The starting design is a 72-residue helical minibinder that lays its first helix across Phe38 of its target, a TNT domain-containing protein from Listeria fleischmannii.

Target sequence: MQKGIMEPNNGVIIGTEKIIALQRGETFGRIGSNYGKFVAPRGTNSDKLSLASGTDTSIYKEYVVVREIPKVEVADVAPWFDKPGGGKQMLLPQSIDDLLQAGYIREIKK

Starting binder: SRALLRQMIRVLDQQGHEQTKEYFKAVMKRYNLTKEELSVLFFVAVLTEGGSSPKAIEHYAKRFLEILKEIQ

Structure prediction before any mutation:
Amino acid sequence: MQKGIMEPNNGVIIGTEKIIALQRGETFGRIGSNYGKFVAPRGTNSDKLSLASGTDTSIYKEYVVVREIPKVEVADVAPWFDKPGGGKQMLLPQSIDDLLQAGYIREIKK
Amino acid sequence: SRALLRQMIRVLDQQGHEQTKEYFKAVMKRYNLTKEELSVLFFVAVLTEGGSSPKAIEHYAKRFLEILKEIQ
């Protein structure tokens, strides 16, 4: 790994940035704690999210939108850490915990 | 810029400990920042891109402080 080299365009592929609303019935997956806001479509491979080898992905949960979530910022992930990137990543306006408590999303349990 | 602030939070939220540490060291080098200046930048990033509740803010701050202790 080349030390001191930052990723291109602050981690996103230029021209892929947009703001959307997540509609009722849409789904997404979250790697990490419920206090975060970065999510991806269900089943998005960690390589497409440019997650470095050895990243802990053991905390993974899926959610369905039950009430429209506005102002979701979406972009495609740039290549980094020798990973191809190119996957869609979404920044929620509030954390998973906040959205759960406000009734916007529900966990999809298996 | 907002893009940088967002990326700082994205890395802290999604990447492993060592990659996050190396990323913040690269940010410091890129922008010629002290650890104190990095901390101020991080605080701005949390308030604008990361935290919406005390628990979310605490979550990011805790992880950042652990990383900061390991940066020379």

Helix 2 rests against target Met6, Trp80 and Phe81, and helix 4 reaches target Tyr35. All structures and binding outcomes here come from computation, not measurement. Each step makes substitutions in the reference, the best binder so far, and is compared with it.

What does Gln15→Gly do to a loop residue that hydrogen-bonds to the backbone of target Ser50 and Ala52 and lies against Leu51 and Phe81?

Prediction: The modelled interaction gets much weaker. Glycine only grazes target Thr55, and binder Asp13 and Gln14 lose their packing against target Phe38, suggesting that glutamine anchors this whole stretch.

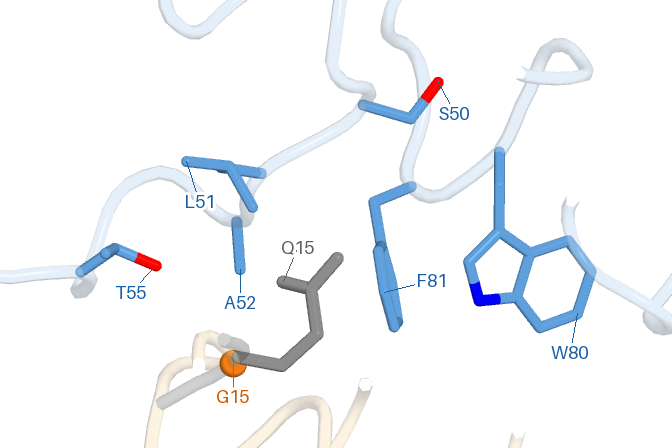
Gln15→Gly near target Ser50, Leu51 and Ala52, with the old side chain gray, the new residue orange and the target blue. Each close-up shows one of several predicted models, with close polar atoms joined by dashes; the text counts only contacts that most of the models share.

How does Gln19→Tyr fare in helix 2, where glutamine meets target Ala52 and Phe81?

Prediction: It greatly underperforms in silico. The binder cannot be placed reliably, perhaps because the ring is too bulky here.

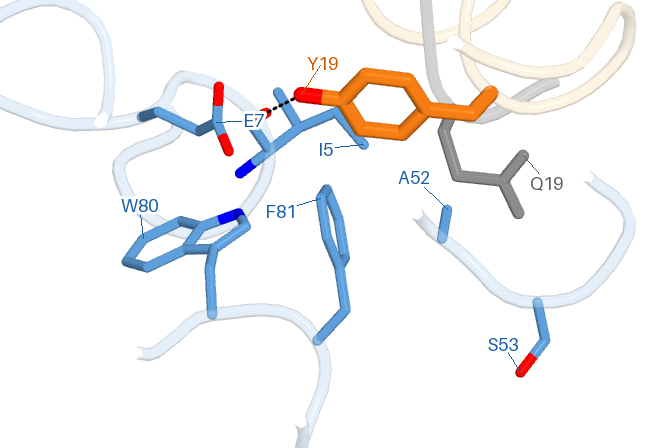
Gln19→Tyr beside target Ala52, Trp80 and Phe81.

What follows from Gly51→Ser, at a loop position with no consistent target contact?

Prediction: The modelled interaction is essentially unchanged. Ser51 hydrogen-bonds to target Asp98 as binder Ser52 stops doing so, possibly an even trade. Extra contacts with target Tyr35 bring no evident benefit, and glycine stays.

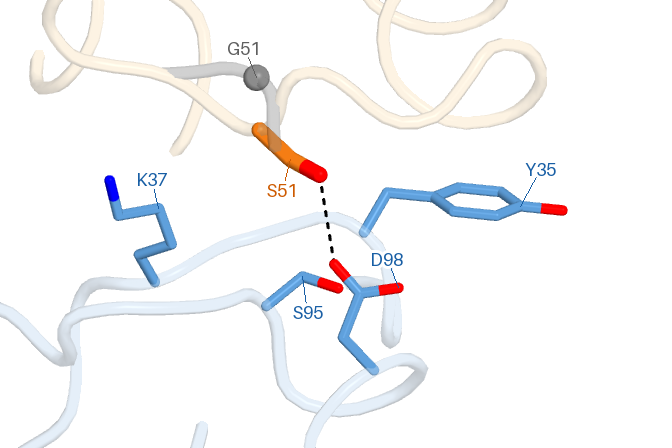
Gly51→Ser near target Tyr35 and Asp98.

What happens with Gln7→Ala, where glutamine hydrogen-bonds to target Glu7 and leans on Asn10?

Prediction: The variant underperforms in silico. Alanine's backbone bonds to target Asn10, but the Glu7 contacts go, as does the salt bridge from binder Arg2 to target Glu73. Alanine is probably too short.

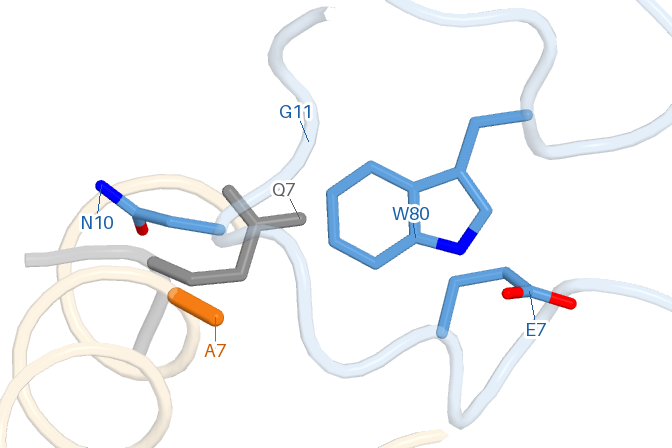
Gln7→Ala beside target Glu7 and Asn10.

Binder Arg6 contacts target Phe38, Leu91 and Glu73, Gln14 bonds to the backbone of target Ile31, and Gln15 to that of target Ser50 and Ala52. What do Arg6→Asn, Gln14→Trp and Gln15→Thr do together?

Prediction: A far weaker modelled interaction results. Trp14 keeps its bond and adds hydrophobic packing, but Asn6 and Thr15 scarcely reach the target. Shortening them may outweigh those gains, though this step cannot separate the effects.

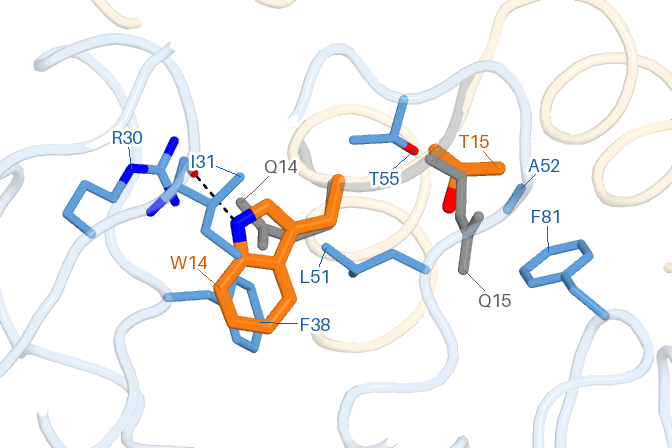
Gln14→Trp and Gln15→Thr near target Ile31, Phe38 and Leu51.

What about Asp13→Trp, where aspartate forms a salt bridge with target Arg30 and touches Phe38?

Prediction: It underperforms by a wide margin in silico, and no dependable binding arrangement emerges. Exchanging a compact, paired charge for a large ring is the likely cause.

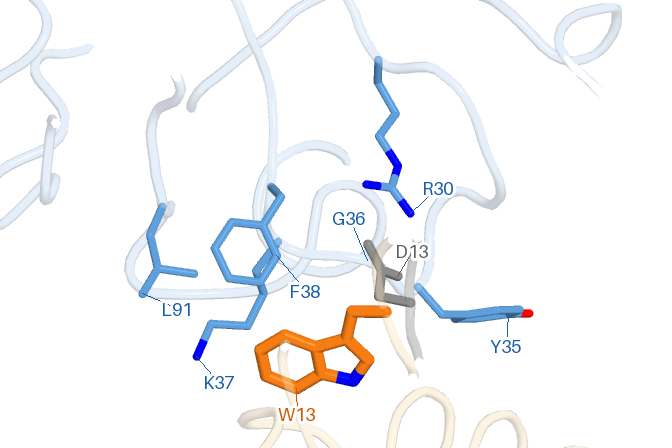
Asp13→Trp beside target Arg30 and Phe38.

Binder Arg6 pairs with target Glu73, Gln7 bonds to target Glu7, and Gly51 has no regular partner. How do Arg6→Leu, Gln7→His and Gly51→Pro fare?

Prediction: The trio outperforms the reference in silico and replaces it. Leu6 meets target Leu91, His7 lies against target Asn10, Gly11 and Trp80, and Pro51 makes only glancing contacts. Binder Ala56 and Tyr60 settle against target Tyr35, with Tyr60 also bonding to the backbone of target Gly36. New packing and a stiffer loop may both help, but no substitution can be credited alone.

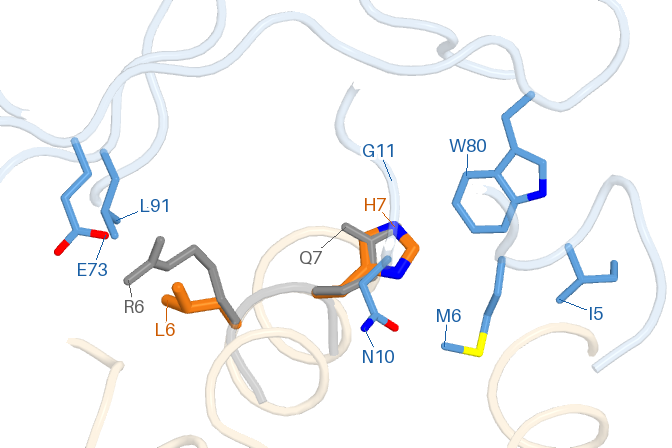
Gln7→His and Arg6→Leu near target Asn10, Trp80 and Leu91.

Binder Leu4 skims target Asn10, Gln14 bonds to target Ile31, and Pro51 brushes target Tyr35, Lys37 and Ser95. What comes of Leu4→Asn, Gln14→Met and Pro51→Lys?

Prediction: The modelled interaction weakens sharply. Asn4 bonds to target Asn10, Met14 rests on target Phe38 and Leu51, and Lys51 hardly engages. Hydrogen bonds to the backbone of target Ile31 and Gly36 disappear, which may account for the decline.

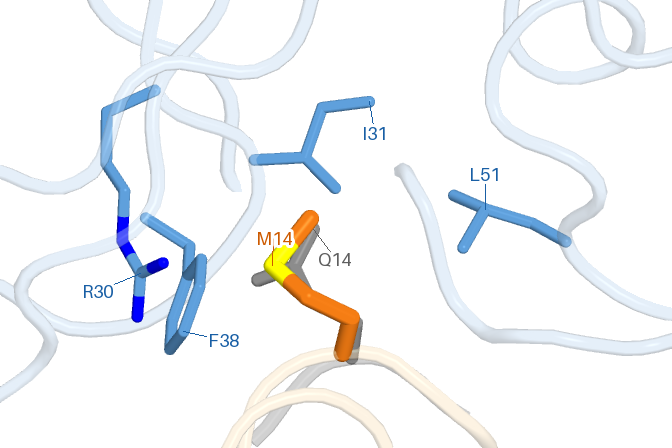
Gln14→Met among target Ile31, Phe38 and Leu51.

Binder Asp13 pairs with target Arg30, the binder's own Arg30 has no stable contact, and Tyr60 engages target Tyr35 and Gly36. What do Asp13→Val, Arg30→Leu and Tyr60→His produce?

Prediction: This variant greatly underperforms in silico, and its placement is uncertain. Loss of the salt bridge is a plausible reason, as with Asp13→Trp, although the other substitutions may contribute.

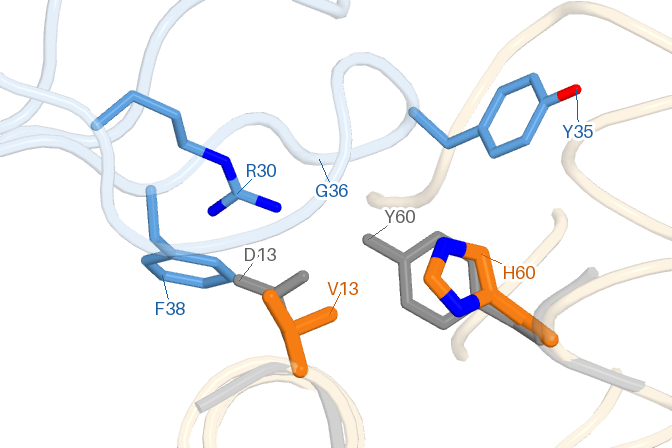
Asp13→Val and Tyr60→His, overlaid on the reference's pose, near target Arg30 and Tyr35.

What is the effect of Val46→Leu in helix 3, where valine makes no lasting target contact?

Prediction: The modelled interaction gets stronger, and this becomes the reference. Leu46 also lacks a steady partner, while binder Leu6 gains contact with target Phe38. The effect may be indirect, through packing within the binder.

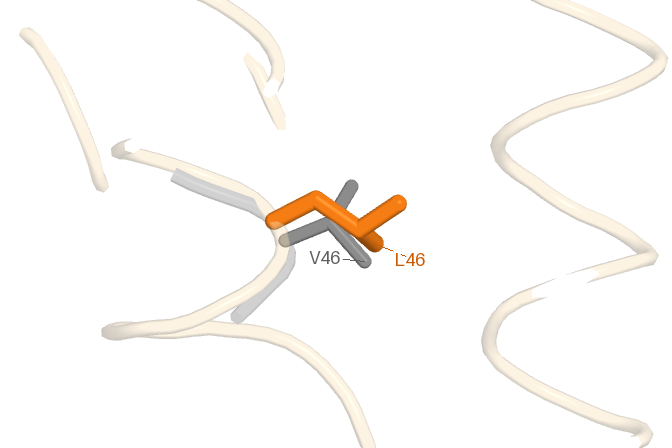
Val46→Leu, with no target residue close enough to show.

How does Lys55→Glu fare, reversing the charge of a residue lying against target Tyr35?

Prediction: It performs about the same in silico and is not kept. Glutamate only grazes the ring, so neither this contact nor its charge seems decisive.

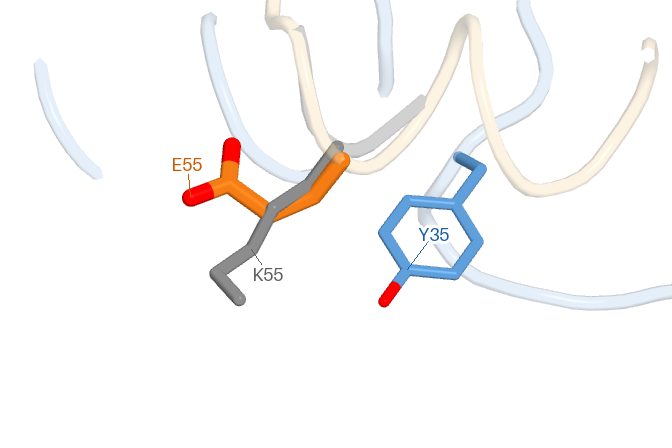
Lys55→Glu beside target Tyr35.

What does Gly16→Glu do where the binder's loop just reaches target Thr55?

Prediction: The modelled interaction weakens. Glutamate packs against target Gly54 and Thr55, but binder Leu6 and Asp13 lose target Phe38, and Arg10 loses its bond to target Asn10. The added side chain may displace helix 1.

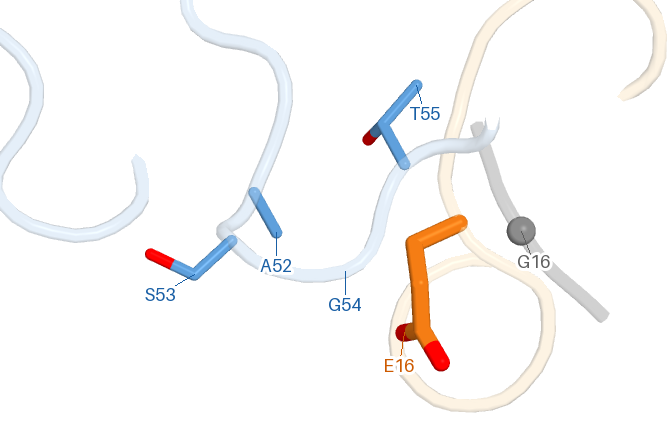
Gly16→Glu near target Gly54 and Thr55.

What about Tyr60→Phe, where tyrosine rests on target Tyr35 and bonds to the backbone of Gly36?

Prediction: The modelled interaction holds about level, and tyrosine stays. Phenylalanine touches both partners without the hydrogen bond, suggesting that the hydroxyl is dispensable.

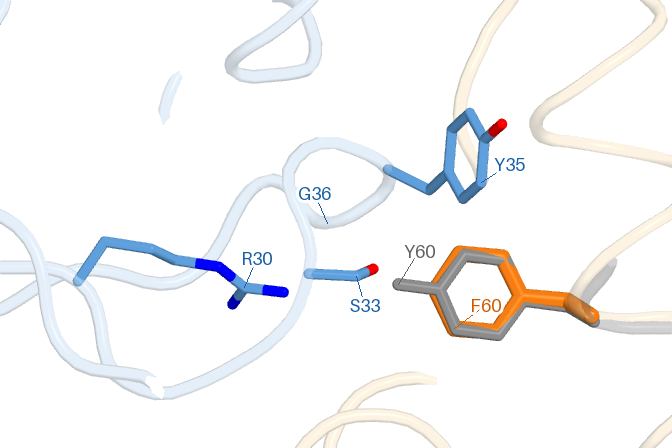
Tyr60→Phe beside target Tyr35 and Gly36.

Binder Gln19 contacts target Ala52 and Phe81, Ala26 meets target Ile5 and Met6, and Ser53 brushes target Asp98. What follows from Gln19→Trp, Ala26→Leu and Ser53→Asn?

Prediction: Together they underperform in silico. Trp19 additionally reaches the target's N-terminus, Leu26 keeps the same partners, and Asn53 bonds to target Asp98. Binder Arg10 loses its bond to target Asn10, hinting that the extra bulk shifts the fit.

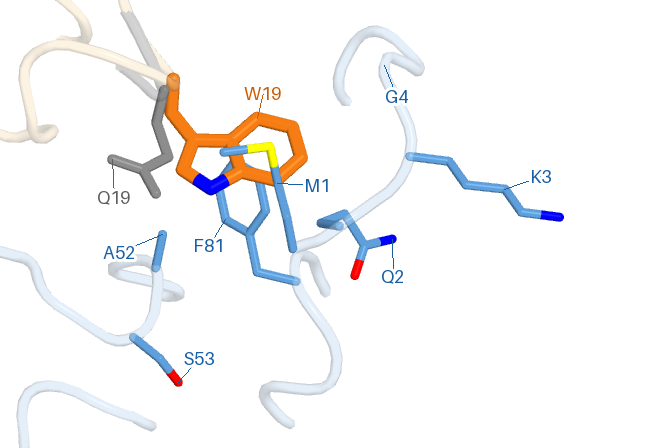
Gln19→Trp near target Met1, Ala52 and Phe81.

What happens when Val11→Ile enlarges a side chain that sits against target Trp80?

Prediction: The modelled interaction gets weaker. Isoleucine still meets that ring, and binder Gln14 gains packing against target Phe38, so the contacts do not explain the result.

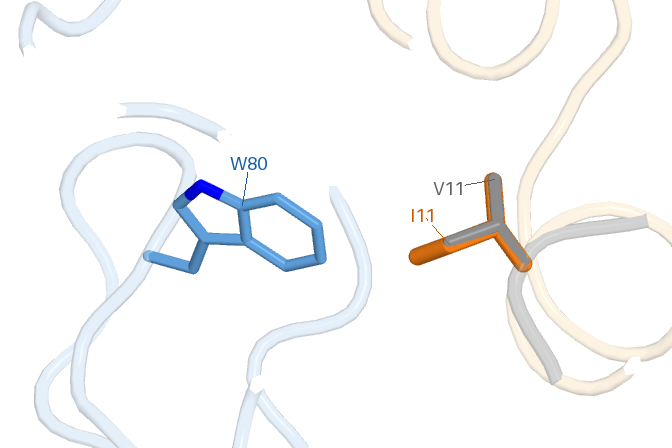
Val11→Ile beside target Trp80.

And Ile9→Met, where isoleucine lightly touches target Phe38?

Prediction: Little changes in silico, and isoleucine is retained. Methionine's contact is just as faint, suggesting a peripheral position.

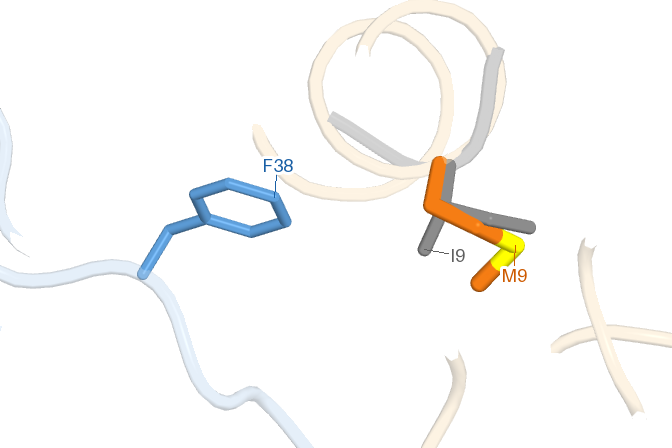
Ile9→Met near target Phe38.

What does Gln19→Trp do alone, at the contact with target Ala52 and Phe81?

Prediction: The modelled interaction becomes much weaker. Tryptophan keeps both partners, but helix 1 loses contacts with target Asn10, Phe38 and Gln89. As with tyrosine, a large ring seems to unsettle the binder. The earlier companion substitutions may have softened this cost.

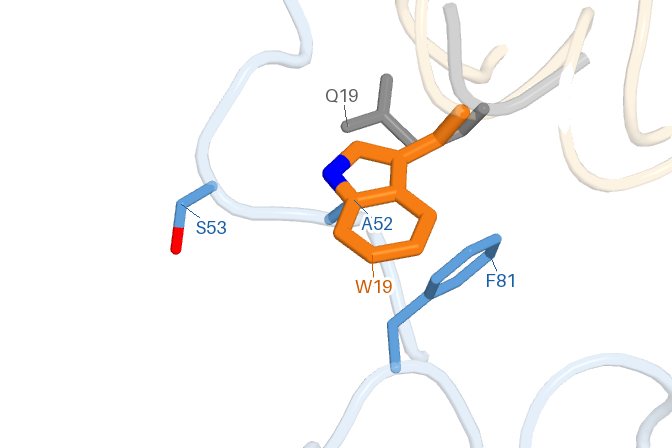
Gln19→Trp beside target Ala52, Ser53 and Phe81.

Binder Arg10 lies on target Phe38 and bonds to Asn10 and Gln89, Gly50 bonds through its backbone to target Lys37, and Lys55 meets target Tyr35. How do Arg10→Met, Gly50→Tyr and Lys55→Arg fare?

Prediction: The combination underperforms in silico. Met10 keeps only target Phe38, and Arg55 skims target Tyr35. Tyr50 leans on target Lys37, which gains a salt bridge with binder Glu49. Losing Arg10's hydrogen bonds may outweigh this, though that substitution is not tested alone.

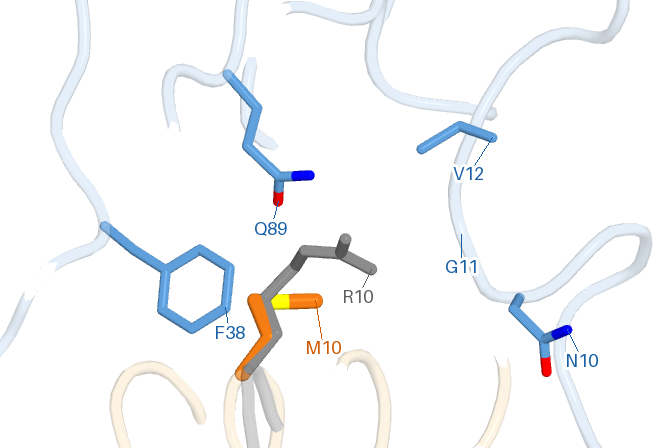
Arg10→Met near target Asn10, Phe38 and Gln89.

The best design carries Arg6→Leu, Gln7→His, Val46→Leu and Gly51→Pro, and it greatly outperforms the start in silico, with a confidently predicted interface.

Final binder: SRALLLHMIRVLDQQGHEQTKEYFKAVMKRYNLTKEELSVLFFVALLTEGPSSPKAIEHYAKRFLEILKEIQ

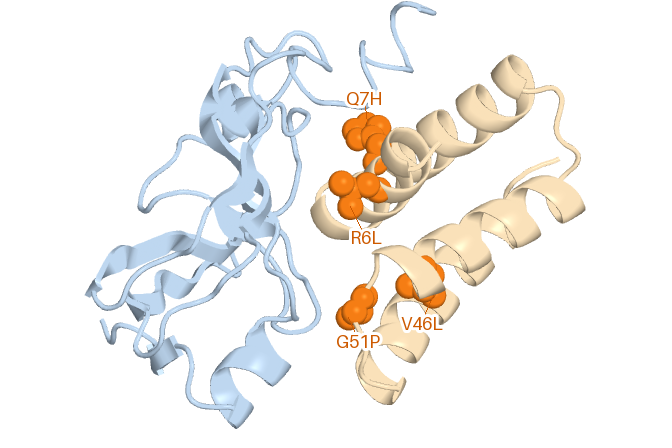
The final complex, with the target pale blue, the binder pale orange and side chains that differ from the start as orange spheres.

Against this target, the predictions favor a polar core on helix 1 and the following loop. Arg10 reaches target Asn10 and Gln89, Asp13 pairs with target Arg30, and the amides of Gln14 and Gln15 bond to the target's backbone. Single substitutions support positions 13 and 15, while the evidence for 10 and 14 comes from combinations.

Around that core, they favor Leu6 against target Phe38 and Leu91, histidine at 7 and proline at 51, all three as a set, with leucine at 46 away from the interface. Valine at 11 suits target Trp80, and either tyrosine or phenylalanine at 60 suits target Tyr35. They disfavor large aromatics at 19, glutamate at 16, isoleucine at 11 and alanine at 7. Added contacts seem a poor trade when they cost the core its hydrogen bonds.